Minibinder variants against a Streptomycetaceae STAS domain-containing protein

The target is a STAS domain-containing protein from Streptomycetaceae: MATTVTLDGELDLLTTARTTGLLAAAALTTSDIVVDLRSVTFMDATGLGPLVRTACQMGRRGGRVTLVVTDPWLERVLRLARLTDLFTVVRQCGDADTYCPRHA

The starting binder is: NEIFDEFDEEVRRELRRIARKLFEILLETIEEEYEKNGGKPDYEPIMKIFDKFKELMEEILKELQ

Modelled complex:
């Protein structure tokens, strides 16, 4: 089962240690991590670094990191940095767990 | 009588402003590095670039305080 980590606000130098801790905690319980970035308002390389390291770690265990991204700027960053092959990128949690509850 | 558990909001705002500008330049550098590797994904050089970005931002933070 995938573990979901929800991040918000700025992912930068001042928050990178918190991001690393959250990802490390999730990695203890699973090799499939969903990181929800829809509430993230800013990200630079110090915020992106922990995500890349975690994705590499999960890949070595046969798992993956899925990023939930809706901000076009952030989608462009991932494309320009050539990271779209490292992550699975989706626009909503439903794609990551395809069976998000649909109550009739 | 020193309080170090909070950064001044102006310092945070300036750090983010500078980070955004430097990150744009960093993305151009990554693009050039990827082209030199023939388009193969090799994340180690990219992570080194990220580490240098972090070191630079740490120096900038020291100057803003």
């Amino acid at each position: 089962m995938a573990t979901t980590v929800t991040l918000d606000g700025e992912l930068d130098l001042l928050t990178t240690a918190r991001t690393t801790g959250l990802l490390a905690a999730a990695a203890l319980t699973t090799s499939d991590i969903v990181v929800d970035l829809r509430s993230v308002t800013f990200m630079d390389a110090t915020g992106l670094g922990p995500l890349v390291r975690t994705a590499c770690q999960m890949g070595r265990r046969g798992g993956r990191v899925t990023l939930v991204v809706t901000d076009p700027w952030l989608e462009r960053v991932l494309r320009l940095a050539r990271l779209t092959d490292l992550f699975t990128v989706v626009r909503q949690c439903g794609d990551a767990d395809t069976y998000c509850p649909r109550h009739a | 009588n020193e309080i170090f558990d909070e950064f001044d909001e102006e310092v945070r705002r300036e750090l983010r402003r500078i980070a955004r500008k430097l990150f744009e330049i960093l993305l151009e550098t990554i693009e050039e590095e990827y082209e030199k590797n023939g388009g193969k994904p090799d994340y180690e050089p990219i992570m080194k670039i990220f580490d240098k970005f972090k070191e630079l931002m740490e120096e900038i933070l020291k100057e803003l305080q």

All structures and effects on binding described here are computational predictions, not measurements.

The first variant combines R12K and L27E and is predicted to bind far worse than the starting binder. Binder R12 originally rests against target L14, and binder L27 against target V77 and A81. The variant cannot be placed reliably on the target. A charged glutamate facing those nonpolar side chains is a plausible cause.

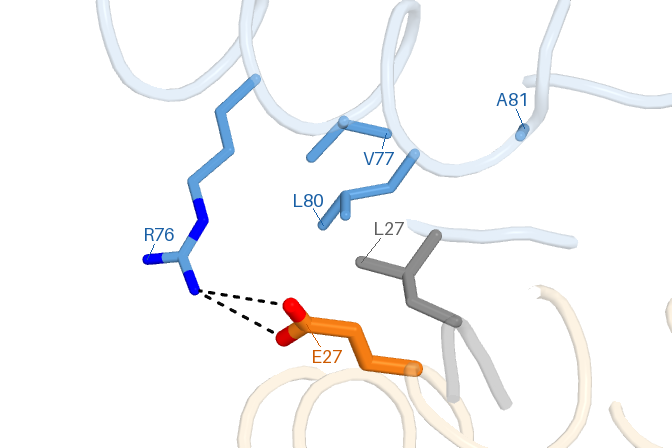
L27E near target R76, V77, L80 and A81, with the old side chain in gray, the new one in orange and target residues in blue. Here and below, any dashes link polar atoms that lie close in one sampled model; some don't hold up in repeat predictions, and the text doesn't count them.

With A19T and R20Y, the modelled interface deteriorates sharply. Binder A19 lies against target F42 and D44, and binder R20 also touches F42. No dependable binding arrangement emerges. Branched threonine may crowd a spot that fits alanine, or the rigid tyrosine may fit less easily than arginine.

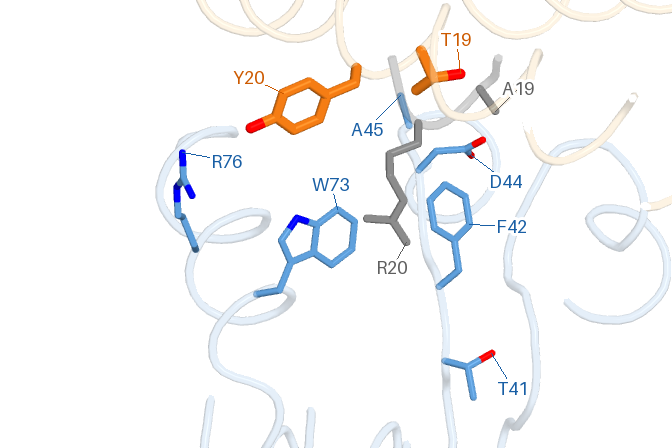
A19T and R20Y near target F42, D44, W73 and R76.

Pairing R20Y with Y43K is predicted to diminish binding severely. Besides altering the contact with target F42, this replaces the binder ring that covers target C56, L83 and L86 with a charged chain, probably a poor match for that nonpolar patch. The binder's position is again uncertain, and R20Y, shared with the previous variant, could also be responsible.

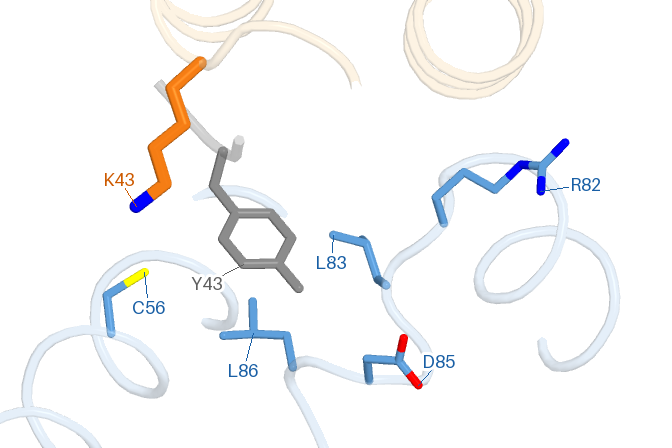
Y43K near target C56, L83 and L86, with the variant overlaid on the earlier design's pose.

The variant carrying Y34W and M47L is expected to be a stronger binder. Binder Y34 touches target R82, whereas W34 also packs against A81 and hydrogen-bonds to its backbone. Binder L47 keeps methionine's contacts with target V52 and R53 but loses G49. The added anchoring at position 34 may help, as may the less flexible leucine. Both substitutions are carried forward as the parent sequence.

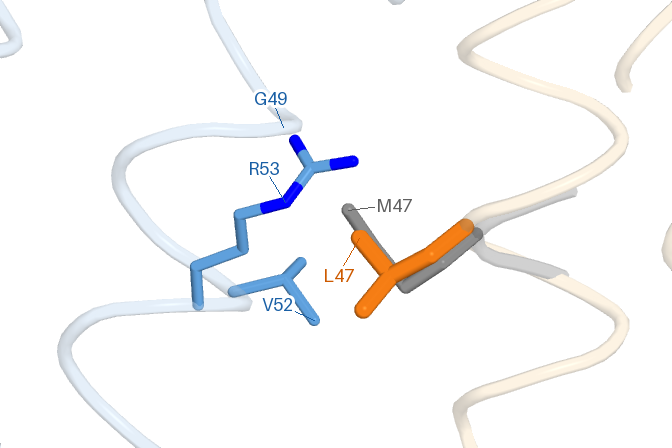
M47L beside target G49, V52 and R53.

E31S with L61Y is predicted to bind worse than the parent sequence. Binder E31 only grazes target L80, and serine makes no lasting contact. Binder Y61 keeps leucine's contact with target L13 and adds L14, while binder A19 shifts from target F42 to D44. The extra reach does not pay off in this pairing, and the contacts give no clear reason.

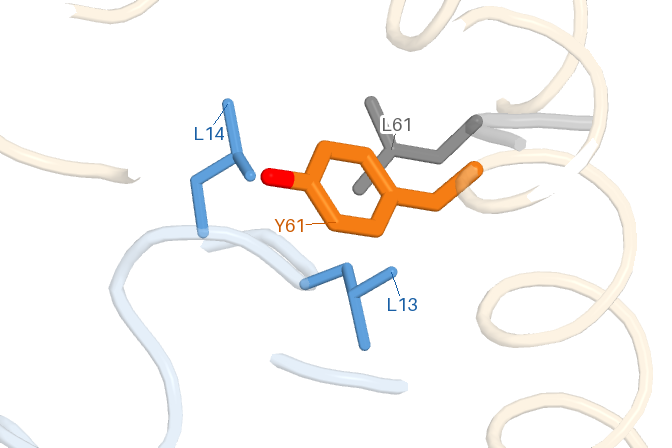
L61Y beside target L13 and L14.

The modelled interface deteriorates with E24M and E35W. In the parent sequence, binder E24 hydrogen-bonds to target W73 and forms a salt bridge with R76, while binder E35 pairs with target R82. Neither replacement stays in contact, and binder Y43 loses target L83. These positions seem to benefit from acidic groups that complement the target's arginines.

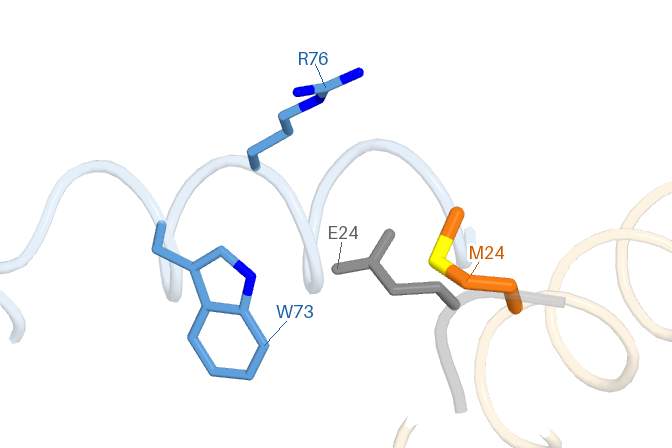
E24M near target W73 and R76.

R20K and F50L together are predicted to diminish binding. Binder K20 still touches target F42, and binder L50 retains phenylalanine's contacts with target A45, L48 and G49 while adding V52. The contacts alone do not explain the decline, although leucine may fill this shallow surface less fully than a ring.

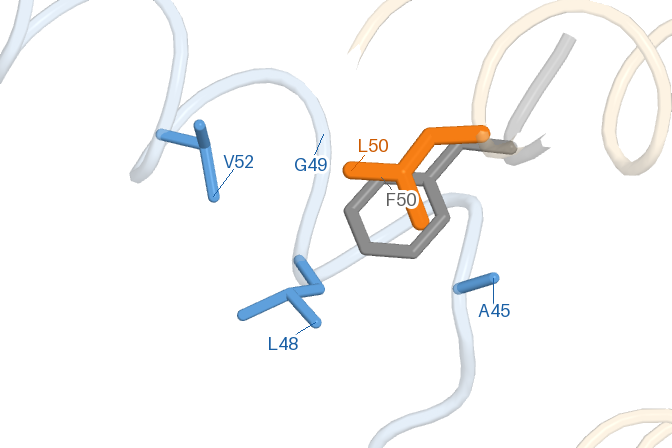
F50L against target A45, L48, G49 and V52.

A variant with E58D and L61V is expected to be a weaker binder. Both shortened side chains still reach target L13, but binder F7 and L15 lose their packing on target L14. Aspartate and valine also favor helices less than the residues they replace, which might unsettle this end of the interface.

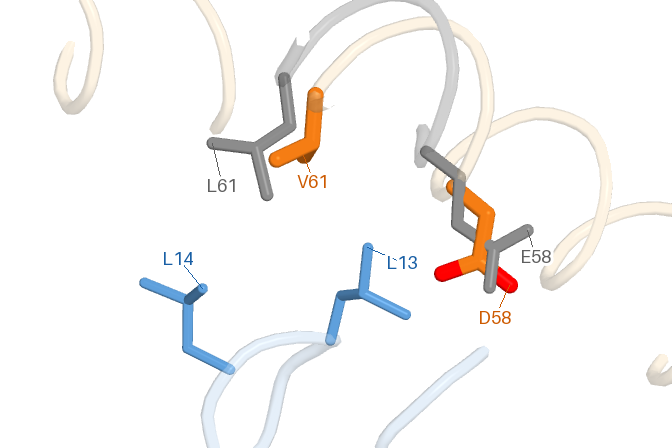
E58D and L61V near target L13 and L14.

With P45L and K54R, the modelled interface improves. Binder position 45, in the second helix, has no persistent target contact before or after. Binder R54 keeps lysine's contact with target T46 but gives up L13. Elsewhere, binder P41 now packs on target R82 and binder L47 on target G49. Replacing proline may let the helix settle differently, though the two effects cannot be separated. Both substitutions join the parent sequence.

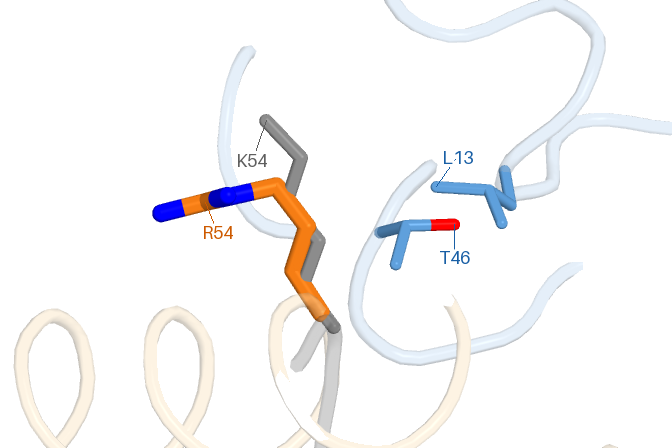
K54R near target L13 and T46.

P41W plus L61M is predicted to bind worse. Binder P41, in the loop between the helices, lies against target R82, and tryptophan loses that contact. Binder W34 also loses its packing and hydrogen bond with target A81, while M61 touches target L13 as leucine does. Proline may hold the loop in a shape that supports W34.

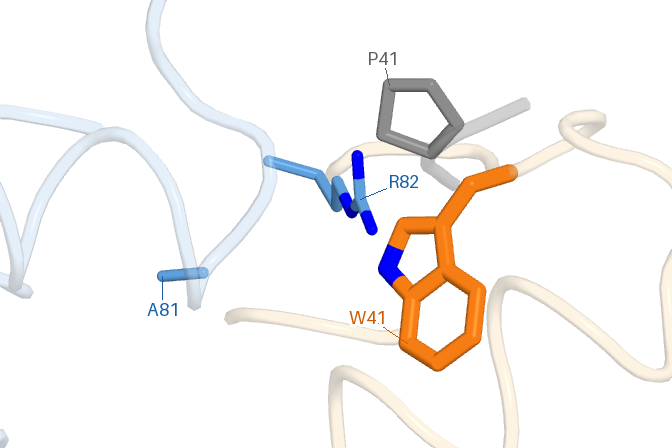
P41W near target A81 and R82.

Combining R12K and E31Q is predicted to diminish binding. Binder K12 keeps the contact with target L14, and binder Q31, like glutamate, only brushes target L80, so the contacts offer no explanation. Because R12K is compatible with a defined complex here, L27E becomes the likelier cause of the first variant's large decline.

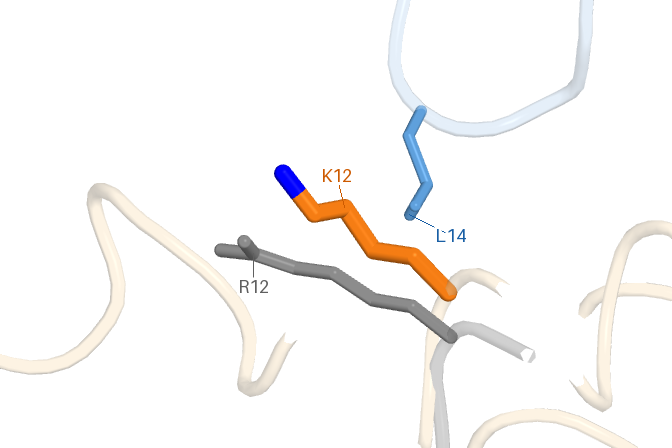
R12K beside target L14.

W34Y with F53Y is predicted to bind about as well as the parent sequence, which is retained. Binder Y34 here preserves tryptophan's packing on target A81 and R82 and its hydrogen bond to the A81 backbone, so that bond does not require tryptophan. Binder Y53 keeps phenylalanine's packing on target D44, A45 and T46 and adds a hydrogen bond to D44. The new bond may merely repay the cost of stripping water from the polar groups.

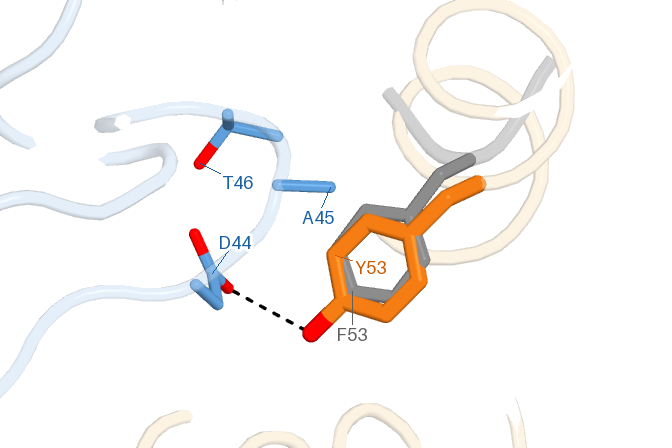
F53Y against target D44, A45 and T46.

The Y43M and L47Q variant is expected to be a much weaker binder. In the parent sequence, binder Y43 covers target C56, L83 and L86, and binder L47 covers target G49, V52 and R53. The variant has no trustworthy placement. Losing the ring while putting a polar amide beside V52 probably undermines this largely hydrophobic region.

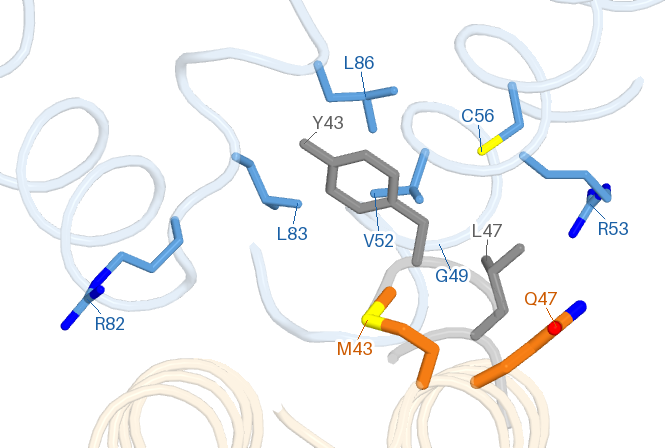
Y43M and L47Q near target V52, R53, C56, L83 and L86, with the variant overlaid on the earlier design's pose.

F23S and L26F are predicted to diminish binding greatly. Binder F23 spans target M43, D44, A45, W73 and V77, and serine trades all that packing for a hydrogen bond to the A45 backbone. Binder F26 packs on A45, which leucine only skims, but binder L47, F53 and R54 lose contact with target G49, D44 and T46, respectively. A neighboring ring apparently cannot fill the space that F23 leaves.

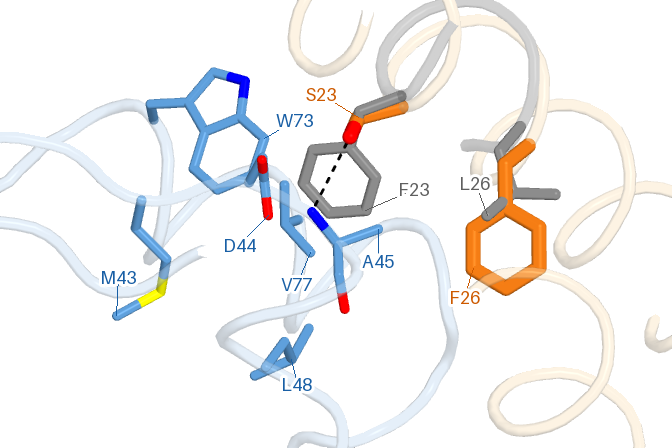
F23S and L26F near target M43, A45, W73 and V77.

The modelled interface deteriorates markedly with M57Q and L61F. Binder M57 has only a marginal contact with target L13, whereas glutamine hydrogen-bonds to target D44. Binder F61 stays on L13. Salt bridges form from binder E28 and E31 to target R76 and R82, but binder L15, F23 and I30 lose their packing on target L14, M43 and A81, respectively. The polar gains seem not to compensate for the lost packing.

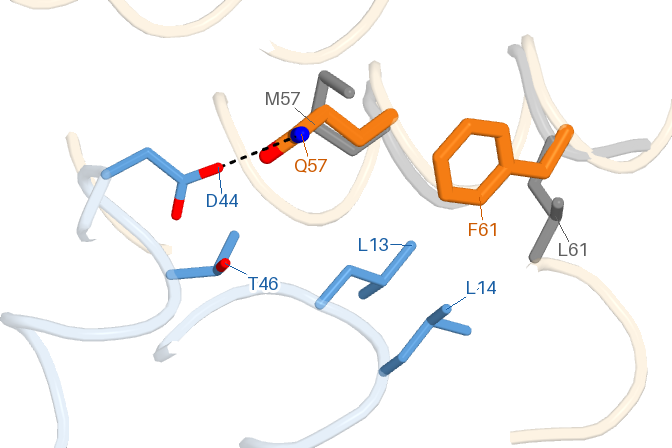
M57Q and L61F near target L13, L14, D44 and T46.

L15Y with Y43R is predicted to bind far worse. Binder Y15 leaves leucine's partner, target L14, for D12 and L13. Binder R43 gives up tyrosine's packing on target C56, L83 and L86 and merely brushes D85 and L86. Binder L27 and I30 also come away from target V77 and A81, and W34 loses its hydrogen bond. Together with the lysine and methionine variants, this suggests that position 43 needs a broad aromatic face.

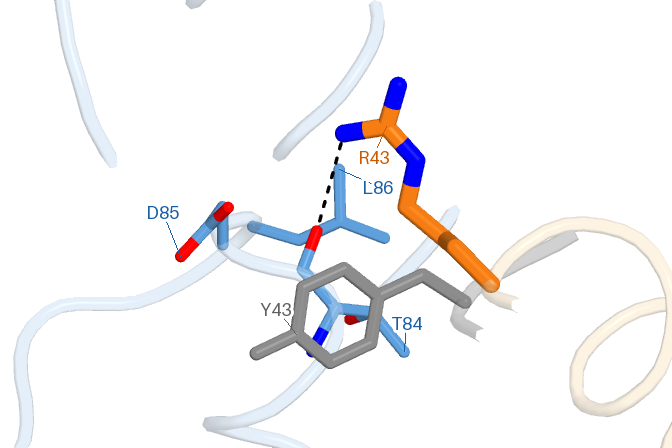
Y43R near target T84, D85 and L86, with the old binder overlaid on the new pose.

A much weaker binder is expected from I46S and L61P. Binder I46 packs on target L83 and binder L61 on target L13, and neither replacement maintains contact. Binder R12 and L15 also lose target L14, and binder I30 loses target A81. Serine is probably too small and polar for its site, and proline may distort the end of the second helix.

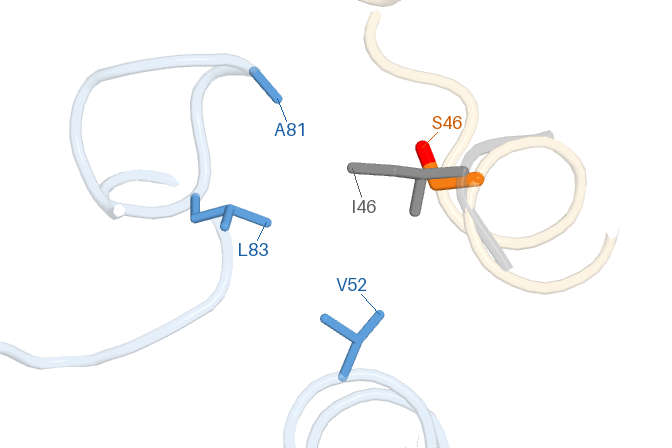
I46S near target V52, A81 and L83.

The variant with L47F and R54M is predicted to bind worse. Binder F47 keeps target V52 and R53 but exchanges G49 for C56. Binder M54 keeps target T46 and regains L13. The contacts do not settle the cause: the ring may be too bulky, or the positive charge at position 54 may matter.

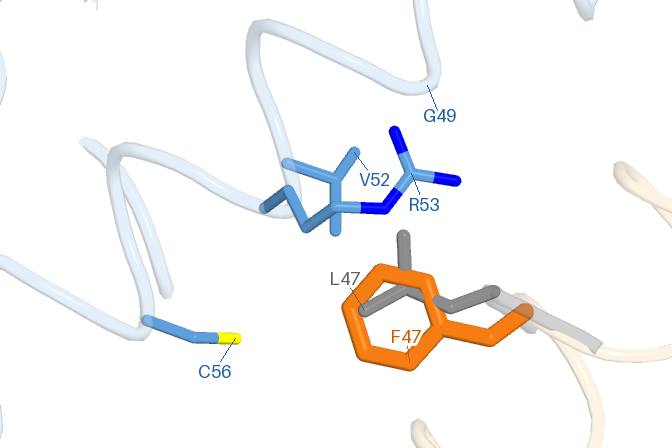
L47F beside target G49, V52, R53 and C56.

With E31Q and W34Y, the modelled interface deteriorates. Binder Q31 now packs on target L80, which glutamate only grazes. Binder Y34 keeps target R82 but loses the packing and hydrogen bond with A81 that it retained alongside F53Y. Tyrosine may hold that site less consistently than tryptophan, although E31Q also appears in an earlier unfavorable pair.

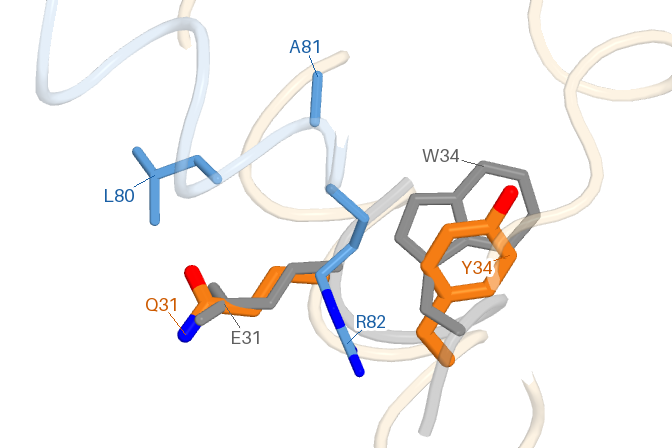
W34Y and E31Q near target L80, A81 and R82.

The best design carries Y34W, P45L, M47L and K54R. It has a confidently modelled interface and is predicted to bind far better than the starting binder: NEIFDEFDEEVRRELRRIARKLFEILLETIEEEWEKNGGKPDYELILKIFDKFRELMEEILKELQ

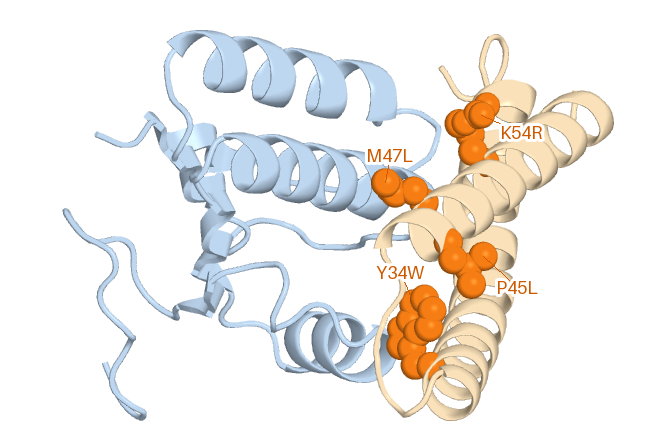
The final complex, with the target in pale blue, the binder in pale orange and side chains that differ from the start as orange spheres.

The predictions favor a binder that covers the target's nonpolar surface with both helices, though paired substitutions leave each position's share uncertain. The first helix needs a large ring at 23 against target M43 to A45, W73 and V77, and aliphatic residues at 27 and 30 against target V77 and A81. An aromatic at 34, preferably tryptophan, can hydrogen-bond to the target's A81 backbone. The second helix is best served by tyrosine at 43 and isoleucine at 46 around target L83, leucine at 47 against target V52, and rings at 50 and 53 around target A45. Binder R12, L15 and L61 cover target L13 and L14.

Around this core, the favored design pairs binder R16 with target E10 and binder E24 with target R76, and places binder R54 against target T46. It keeps proline at 41 in the loop but has leucine at 45 in the helix. The predictions argue against charged or small polar residues at the hydrophobic positions, proline at 61, removing the glutamates that face target arginines, and trading broad packing for a hydrogen bond or salt bridge.